# Designing a minibinder for an acidic face of archease

This site on archease, from Caligidae, posed a problem of mixed chemistry. Aspartates and glutamates lay among tyrosine and histidine rings, with a lysine nearby, so a binder had to cover nonpolar surface while accommodating charges that are costly to strip of water. All structures and binding outcomes described here were computed, and none was measured in an assay.

Target sequence, possibly a single domain: MEQVHATQESDPDRSTVGYEYLDHTADVQIHSWASTLREAIEQSALGLFNYMTDLQKVESKSILVLKADGHDLESLLYNFLDECLYHFHAEEYFVASEIEIIDFDRRPKETESLSITARLIGETFDLSKHTPGTEIKAITYSAMQIHENDSFSQIFVIVDI

Starting 63-residue binder: NDEEEEEEERERELRFARRFLSKAFRRGNWAAVYRLLKRYEDSDFYEEVLEIFAEVLLELLAQ

Predicted starting complex, target first:
């Protein structure tokens, strides 16, 4: 089951009778999770890069520091992932296999935005070394979800491919 | 069919090109602009990419 509600268990009522059409020819949904929202955002960005190339073959050769802001958590997440994607396309396909949010300002002063500063560690994509995956072209707000509980956070993001 | 898939792919590429060029121009990232044009130089729709490039350039110059 590869839908927005991707789960480990099937619904018994659904499995006994029904129809289903699952088709994403130009979109993929990235579902990410961790014990904290900061870490779930890190996982979301790792999922973005891993869709484009197998991160197991990406070495920690250089560091890129990114900054993003937003007026709420959704726009902050969008802008952060969009910065990751921009630098992939603009910096000769830089891919990160390690992502560390080093500053996560969720409670800015009234005149400031929410912000993320993150350290991305990886290298430039190289066809002689790395496995090409599917290029992601855009982050979208479509069906974007951020769920934050005390010990568990989840993110759902649909991207254009 | 194959013709519909090719047209859909072209449309996705043009949307990407416009979005990327707009951001790269605003940031003054001329190397990225050049590389994007190189990405499409052999495509059947390169003329449309050049139209997008011109539109984005004119918007920058109008600021």
């Amino acid at each position: 089951m590869e839908q927005v509600h991707a789960t480990q268990e099937s619904d018994p009522d659904r499995s006994t009778v029904g129809y289903e059409y699952l088709d994403h020819t130009a979109d993929v949904q990235i579902h990410s999770w961790a014990s904290t929202l900061r870490e779930a955002i890190e996982q979301s960005a790792l999922g973005l890069f891993n869709y484009m190339t197998d991160l197991q073959k990406v070495e920690s050769k250089s560091i890129l520091v990114l900054k993003a802001d937003g007026h709420d958590l959704e726009s902050l997440l969008y802008n952060f992932l969009d910065e990751c994607l921009y630098h992939f396309h603009a910096e000769e396909y830089f891919v990160a296999s390690e992502i560390e949010i080093i500053d996560f300002d969720r409670r800015p002063k009234e005149t400031e935005s929410l912000s993320i500063t993150a350290r991305l560690i990886g290298e430039t994509f190289d066809l002689s070394k790395h496995t090409p995956g599917t290029e992601i072209k855009a982050i979208t707000y479509s069906a974007m979800q951020i769920h934050e509980n005390d010990s568990f956070s989840q993110i759902f993001v649909i991207v254009d491919i | 069919n194959d013709e519909e898939e090719e047209e859909e792919e072209r449309e996705r590429e043009l949307r990407f090109a416009r979005r990327f060029l707009s951001k790269a121009f605003r940031r003054g990232n001329w190397a990225a602009v050049y590389r994007l044009l190189k990405r499409y130089e052999d495509s059947d729709f390169y003329e449309e990419v050049l139209e997008i490039f011109a539109e984005v350039l004119l918007e920058l110059l109008a600021q």

Each variant made one replacement in the running best, initially the starting design, and was compared with it.

## 1. Arg27 to Met

The binder's Arg27, on helix 1, formed a salt bridge with the target's Glu83 and packed against its Tyr86. With Met there, predicted affinity was lower. Met kept the packing but lost the bridge, suggesting that the charge mattered.

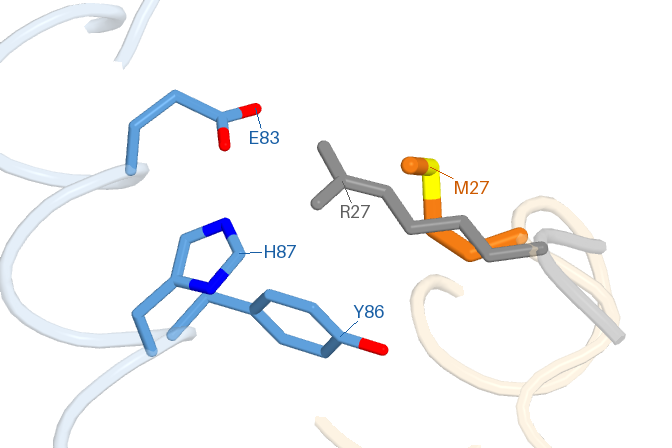
Arg27 to Met near Glu83, Tyr86 and His87, with the old side chain gray, the new one orange and target residues blue. The close-ups each come from a single predicted structure, whose polar contacts are dashed; only those that persist from model to model count as bonds in the text.

## 2. Arg39 to Ser

On binder helix 2, Arg39 paired with Glu135 in a target loop. Ser was predicted to weaken binding greatly. No reliable complex emerged, perhaps because a short, neutral side chain could not replace the ion pair.

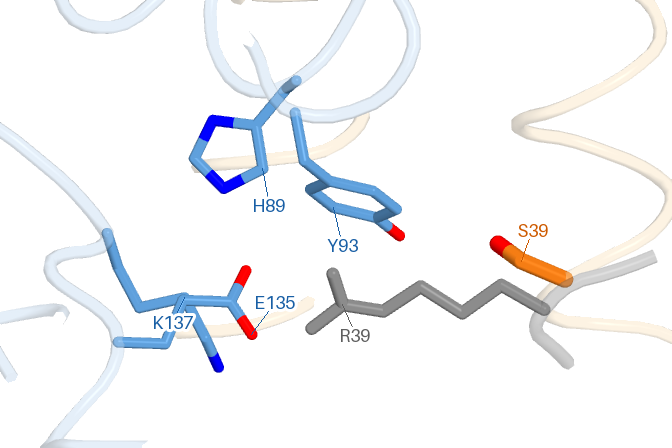
Arg39 to Ser, with target His89, Tyr93, Glu135 and Lys137.

## 3. Arg39 to Glu

This replacement reversed the charge of the binder's partner for target Glu135. The predicted effect was strongly negative. The binder's placement became uncertain, plausibly because an acid now faced another acid.

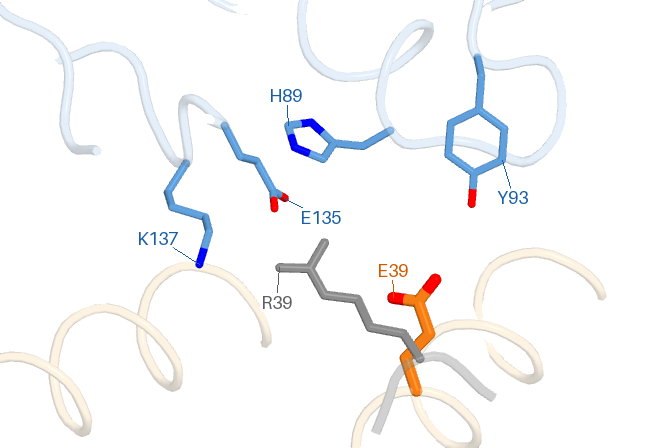
Arg39 to Glu beside target Glu135 and Lys137.

## 4. Arg39 to Gln

A neutral amide replaced the binder arginine that bridged to Glu135. Predicted binding was sharply reduced. Again there was no dependable pose, so hydrogen-bonding capacity alone seemed insufficient.

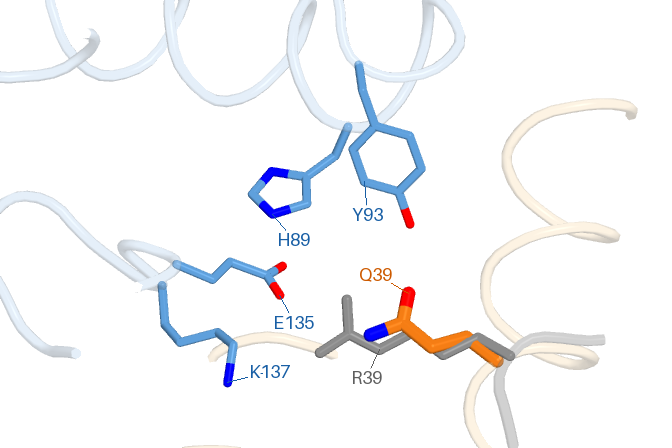
Arg39 to Gln, shown with the target's Glu135 and Lys137.

## 5. Ala32 to Glu

Ala32, on binder helix 2, rested against target Ala90. Glu gave much lower predicted affinity. It still touched Ala90, packed on Glu91 and hydrogen-bonded to Tyr93, but the binder's Arg35 exchanged its bond to the Ala90 backbone for one to Tyr93. Crowding and the approach of an acid to Glu91 probably outweighed the added contacts.

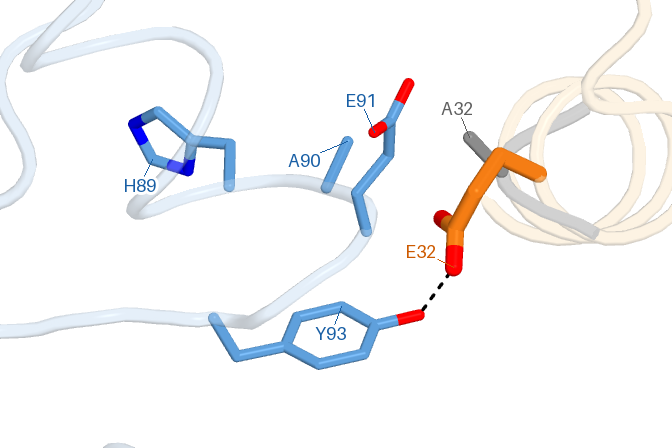
Ala32 to Glu among target His89, Ala90, Glu91 and Tyr93.

## 6. Phe20 to Arg

Phe20, on binder helix 1, lay against Tyr86, His89 and Ala90 of a target helix. Arg was predicted to weaken binding severely. No convincing docking remained; this patch apparently needed a nonpolar partner despite the surrounding acids.

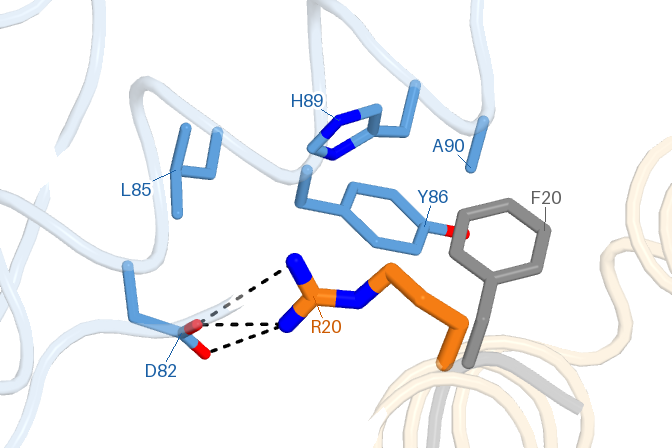
Phe20 to Arg, with target Asp82, Leu85, Tyr86, His89 and Ala90.

## 7. Phe20 to Leu

Here Leu replaced the binder ring that covered Tyr86, His89 and Ala90. The predicted effect was negative. Leu retained Tyr86 and His89 but not Ala90. It likely supplied suitable nonpolar character with less packing surface than a flat ring.

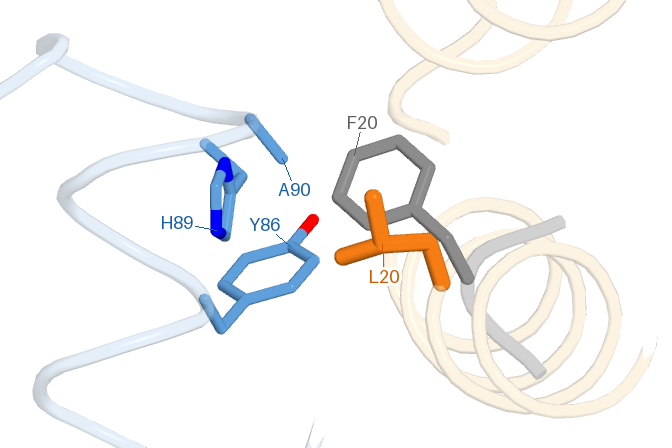
Phe20 to Leu against target Tyr86, His89 and Ala90.

## 8. Arg19 to His

Arg19, on binder helix 1, made a salt bridge with target Asp82. With His, predicted binding improved, and this variant became the running best. His both hydrogen-bonded to Asp82 and packed against it. A compact ring may have fitted more closely, with less flexibility to lose on binding.

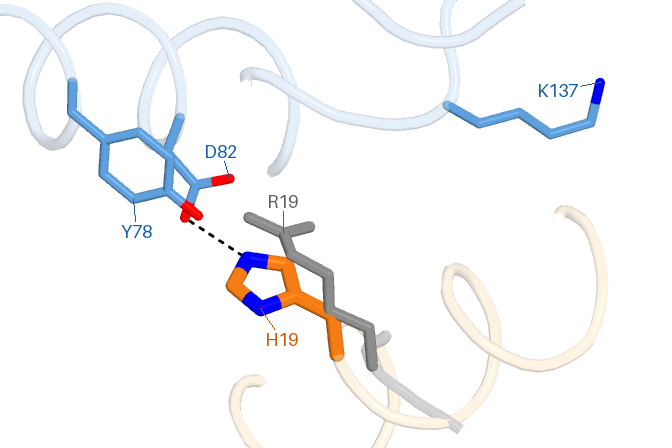
Arg19 to His near target Tyr78, Asp82 and Lys137.

## 9. Phe16 to Ile

The binder's Phe16, also on helix 1, packed against target His89 and Lys137. Predicted affinity was far lower with Ile. It touched Lys137 and Ala138 but lost His89, while binder Phe20 shifted from Ala90 toward Leu85. The shorter, branched side chain probably could not span the gap that the ring had filled.

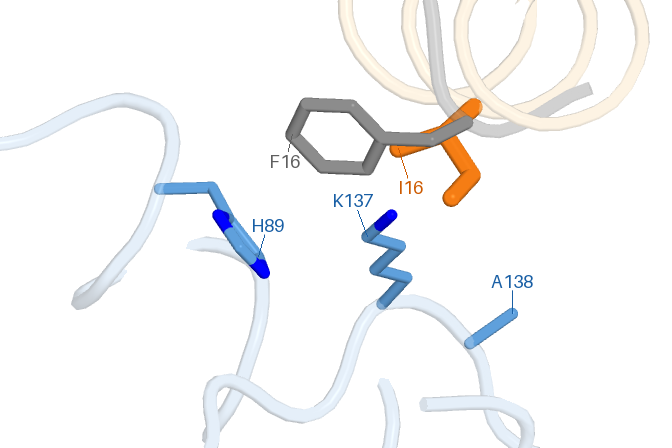
Phe16 to Ile, with target His89, Lys137 and Ala138.

## 10. Lys23 to Tyr

In the running best, Lys23 on helix 1 bridged to the target's Asp82 and Glu83 and lay along Tyr86. Tyr had a large negative predicted effect. The complex could not be modelled with confidence, plausibly because a bulky, neutral ring left those acids uncompensated.

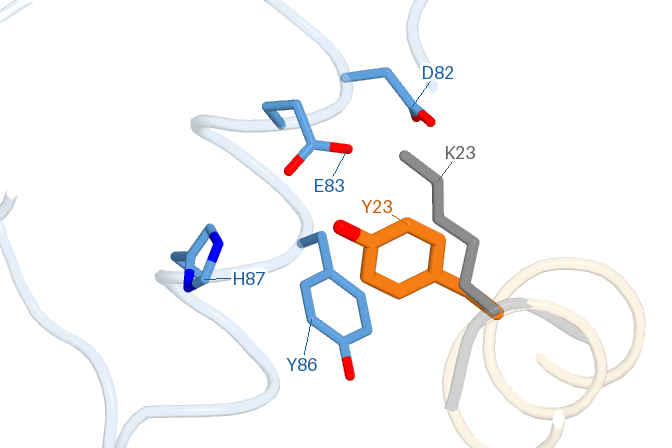
Lys23 to Tyr, overlaid on the earlier design's pose, with target Asp82, Glu83, Tyr86 and His87.

## 11. Arg39 to Lys

The binder arginine paired with Glu135 gave way to another base. Predicted binding was essentially unchanged, and Arg stayed. Lys preserved the salt bridge, suggesting that a positive charge on a long side chain was the requirement.

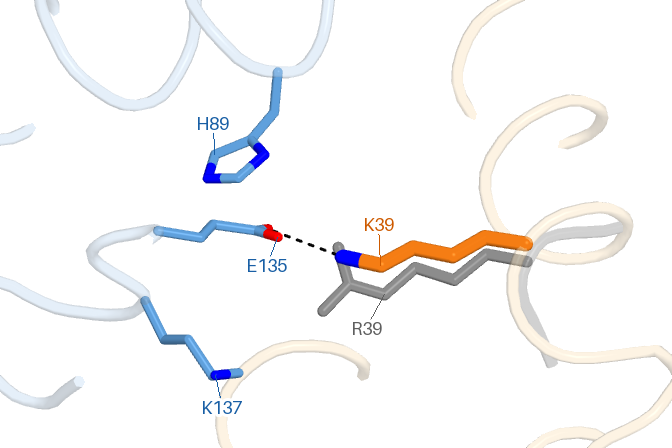
Arg39 to Lys near target His89, Glu135 and Lys137.

## 12. Phe53 to Tyr

Phe53, on binder helix 3, made no persistent contact with the target. Tyr was predicted to strengthen binding and was carried forward alongside His19. It had no lasting target contact either. Elsewhere, binder Phe20 traded Ala90 for Leu85, and binder Arg12 settled against Ala26, close to Lys137. An indirect effect on helix packing was possible, but the contacts did not explain the gain.

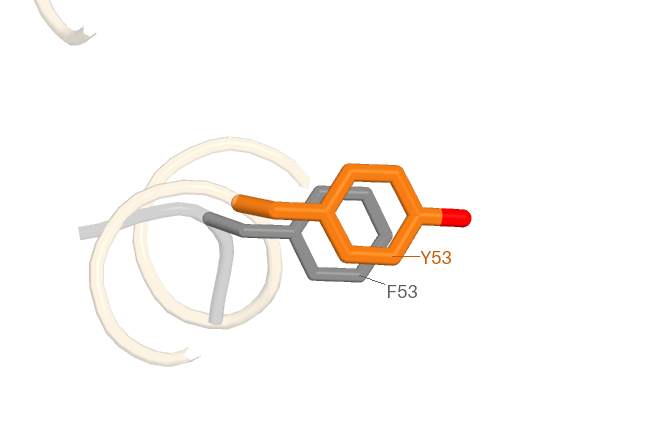
Phe53 to Tyr, with no target residue near enough to be drawn.

## 13. Lys38 to Arg

Lys38, on binder helix 2, had no stable partner on the target. Predicted affinity stayed about level with Arg, so Lys was retained. Arg found no partner either, and conserving the charge presumably disturbed little.

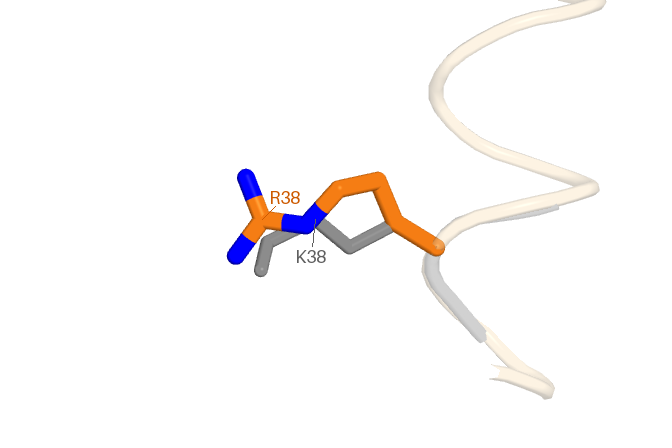
Lys38 to Arg, with no target residue within drawing range.

## 14. Arg27 to Asn

Binder Arg27 still paired with Glu83 and packed on Tyr86. Asn greatly reduced predicted binding. It merely grazed target Tyr86 and Glu91. Met had given up the charge, whereas Asn also gave up most of the packing, so both charge and length appeared to contribute.

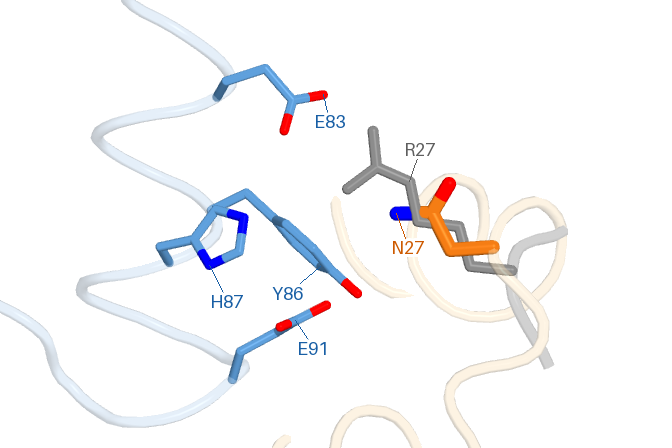
Arg27 to Asn, with target Glu83, Tyr86, His87 and Glu91.

## 15. Arg39 to His

An imidazole took the place of the binder arginine bridging to Glu135. Predicted affinity was much lower. No trustworthy pose was found. His is shorter than Arg or Lys and mostly uncharged at neutral pH, so it probably could not sustain the pairing.

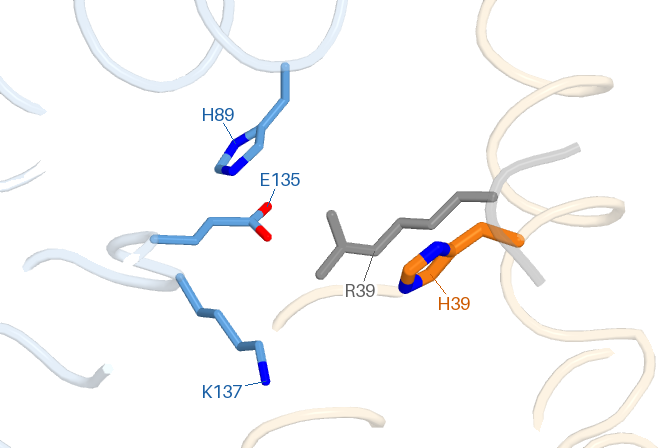
Arg39 to His beside target His89, Glu135 and Lys137.

## 16. Arg12 to Lys

Arg12, on binder helix 1, packed on target Ala26 but sat near the like-charged Lys137. The predicted effect of Lys was positive, and it joined His19 and Tyr53 in the running best. Lys12 hydrogen-bonded to the backbone of Ile161, the last residue of the target chain, as Arg12 had in the starting design. It also stayed clear of Lys137, which may have eased repulsion.

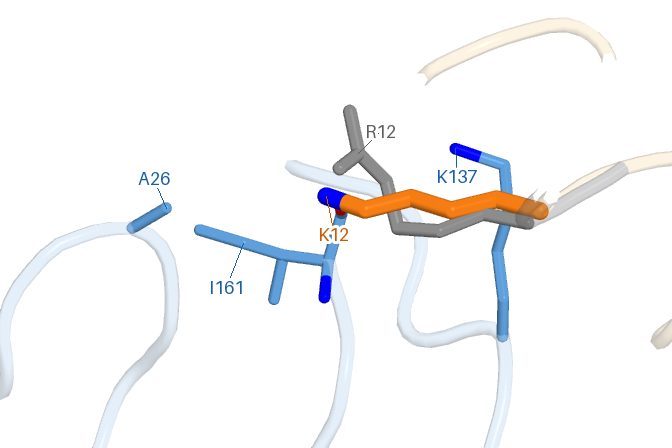
Arg12 to Lys among target Ala26, Lys137 and Ile161.

## 17. Glu13 to Asp

Glu13, on binder helix 1, packed and paired with target Lys137 while lying near the like-charged Glu135. Asp left predicted binding much the same, and Glu remained. Asp kept the salt bridge, losing both the packing and the proximity to Glu135, while binder Lys12 gained a bridge to target Asp27. These and other shifts may have offset one another.

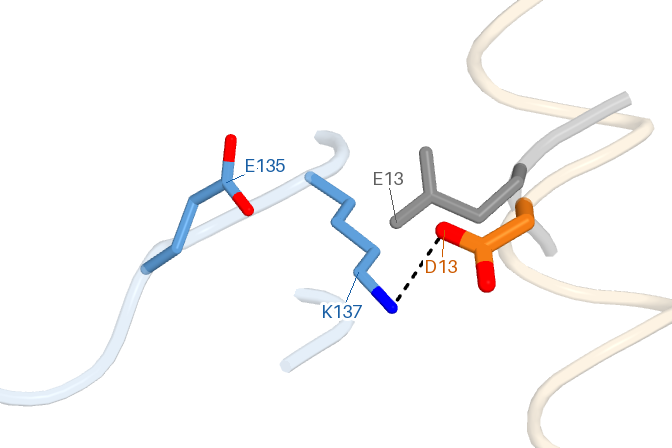
Glu13 to Asp, with target Glu135 and Lys137.

## The final design

The best design was variant 16, carrying Arg12 to Lys, Arg19 to His and Phe53 to Tyr. Its predicted affinity was far higher than that of the starting design, and its interface was modelled with confidence.

Final binder sequence: NDEEEEEEEREKELRFARHFLSKAFRRGNWAAVYRLLKRYEDSDFYEEVLEIYAEVLLELLAQ

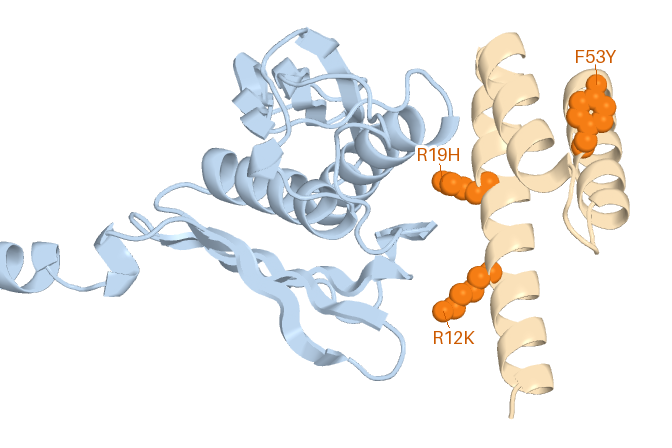
The final complex, with the target pale blue, the binder pale orange and side chains that differ from the start as orange spheres.

## What this target wants from a binder

The predictions favored an aromatic center flanked by long, positively charged side chains. On the binder, that meant Phe16 against target His89 and Lys137, Phe20 against Leu85 and Tyr86, Lys23 facing Asp82 and Glu83, Arg27 spanning Glu83 and Tyr86, and Arg or Lys at position 39 for Glu135.

They also favored His19 at Asp82, Lys12 at the Ile161 backbone and, for unclear reasons, Tyr53 away from the interface. Either acid at position 13 served target Lys137. Binder Glu9, Ala24, Asn29, Arg35 and Leu36 also made contacts but were never varied.

The replacements to avoid, by these predictions, were those that removed the positive charge at 23, 27 or 39, exchanged the rings at 16 or 20 for aliphatic side chains, put a charge at 20, or introduced a larger, acidic residue in place of Ala32.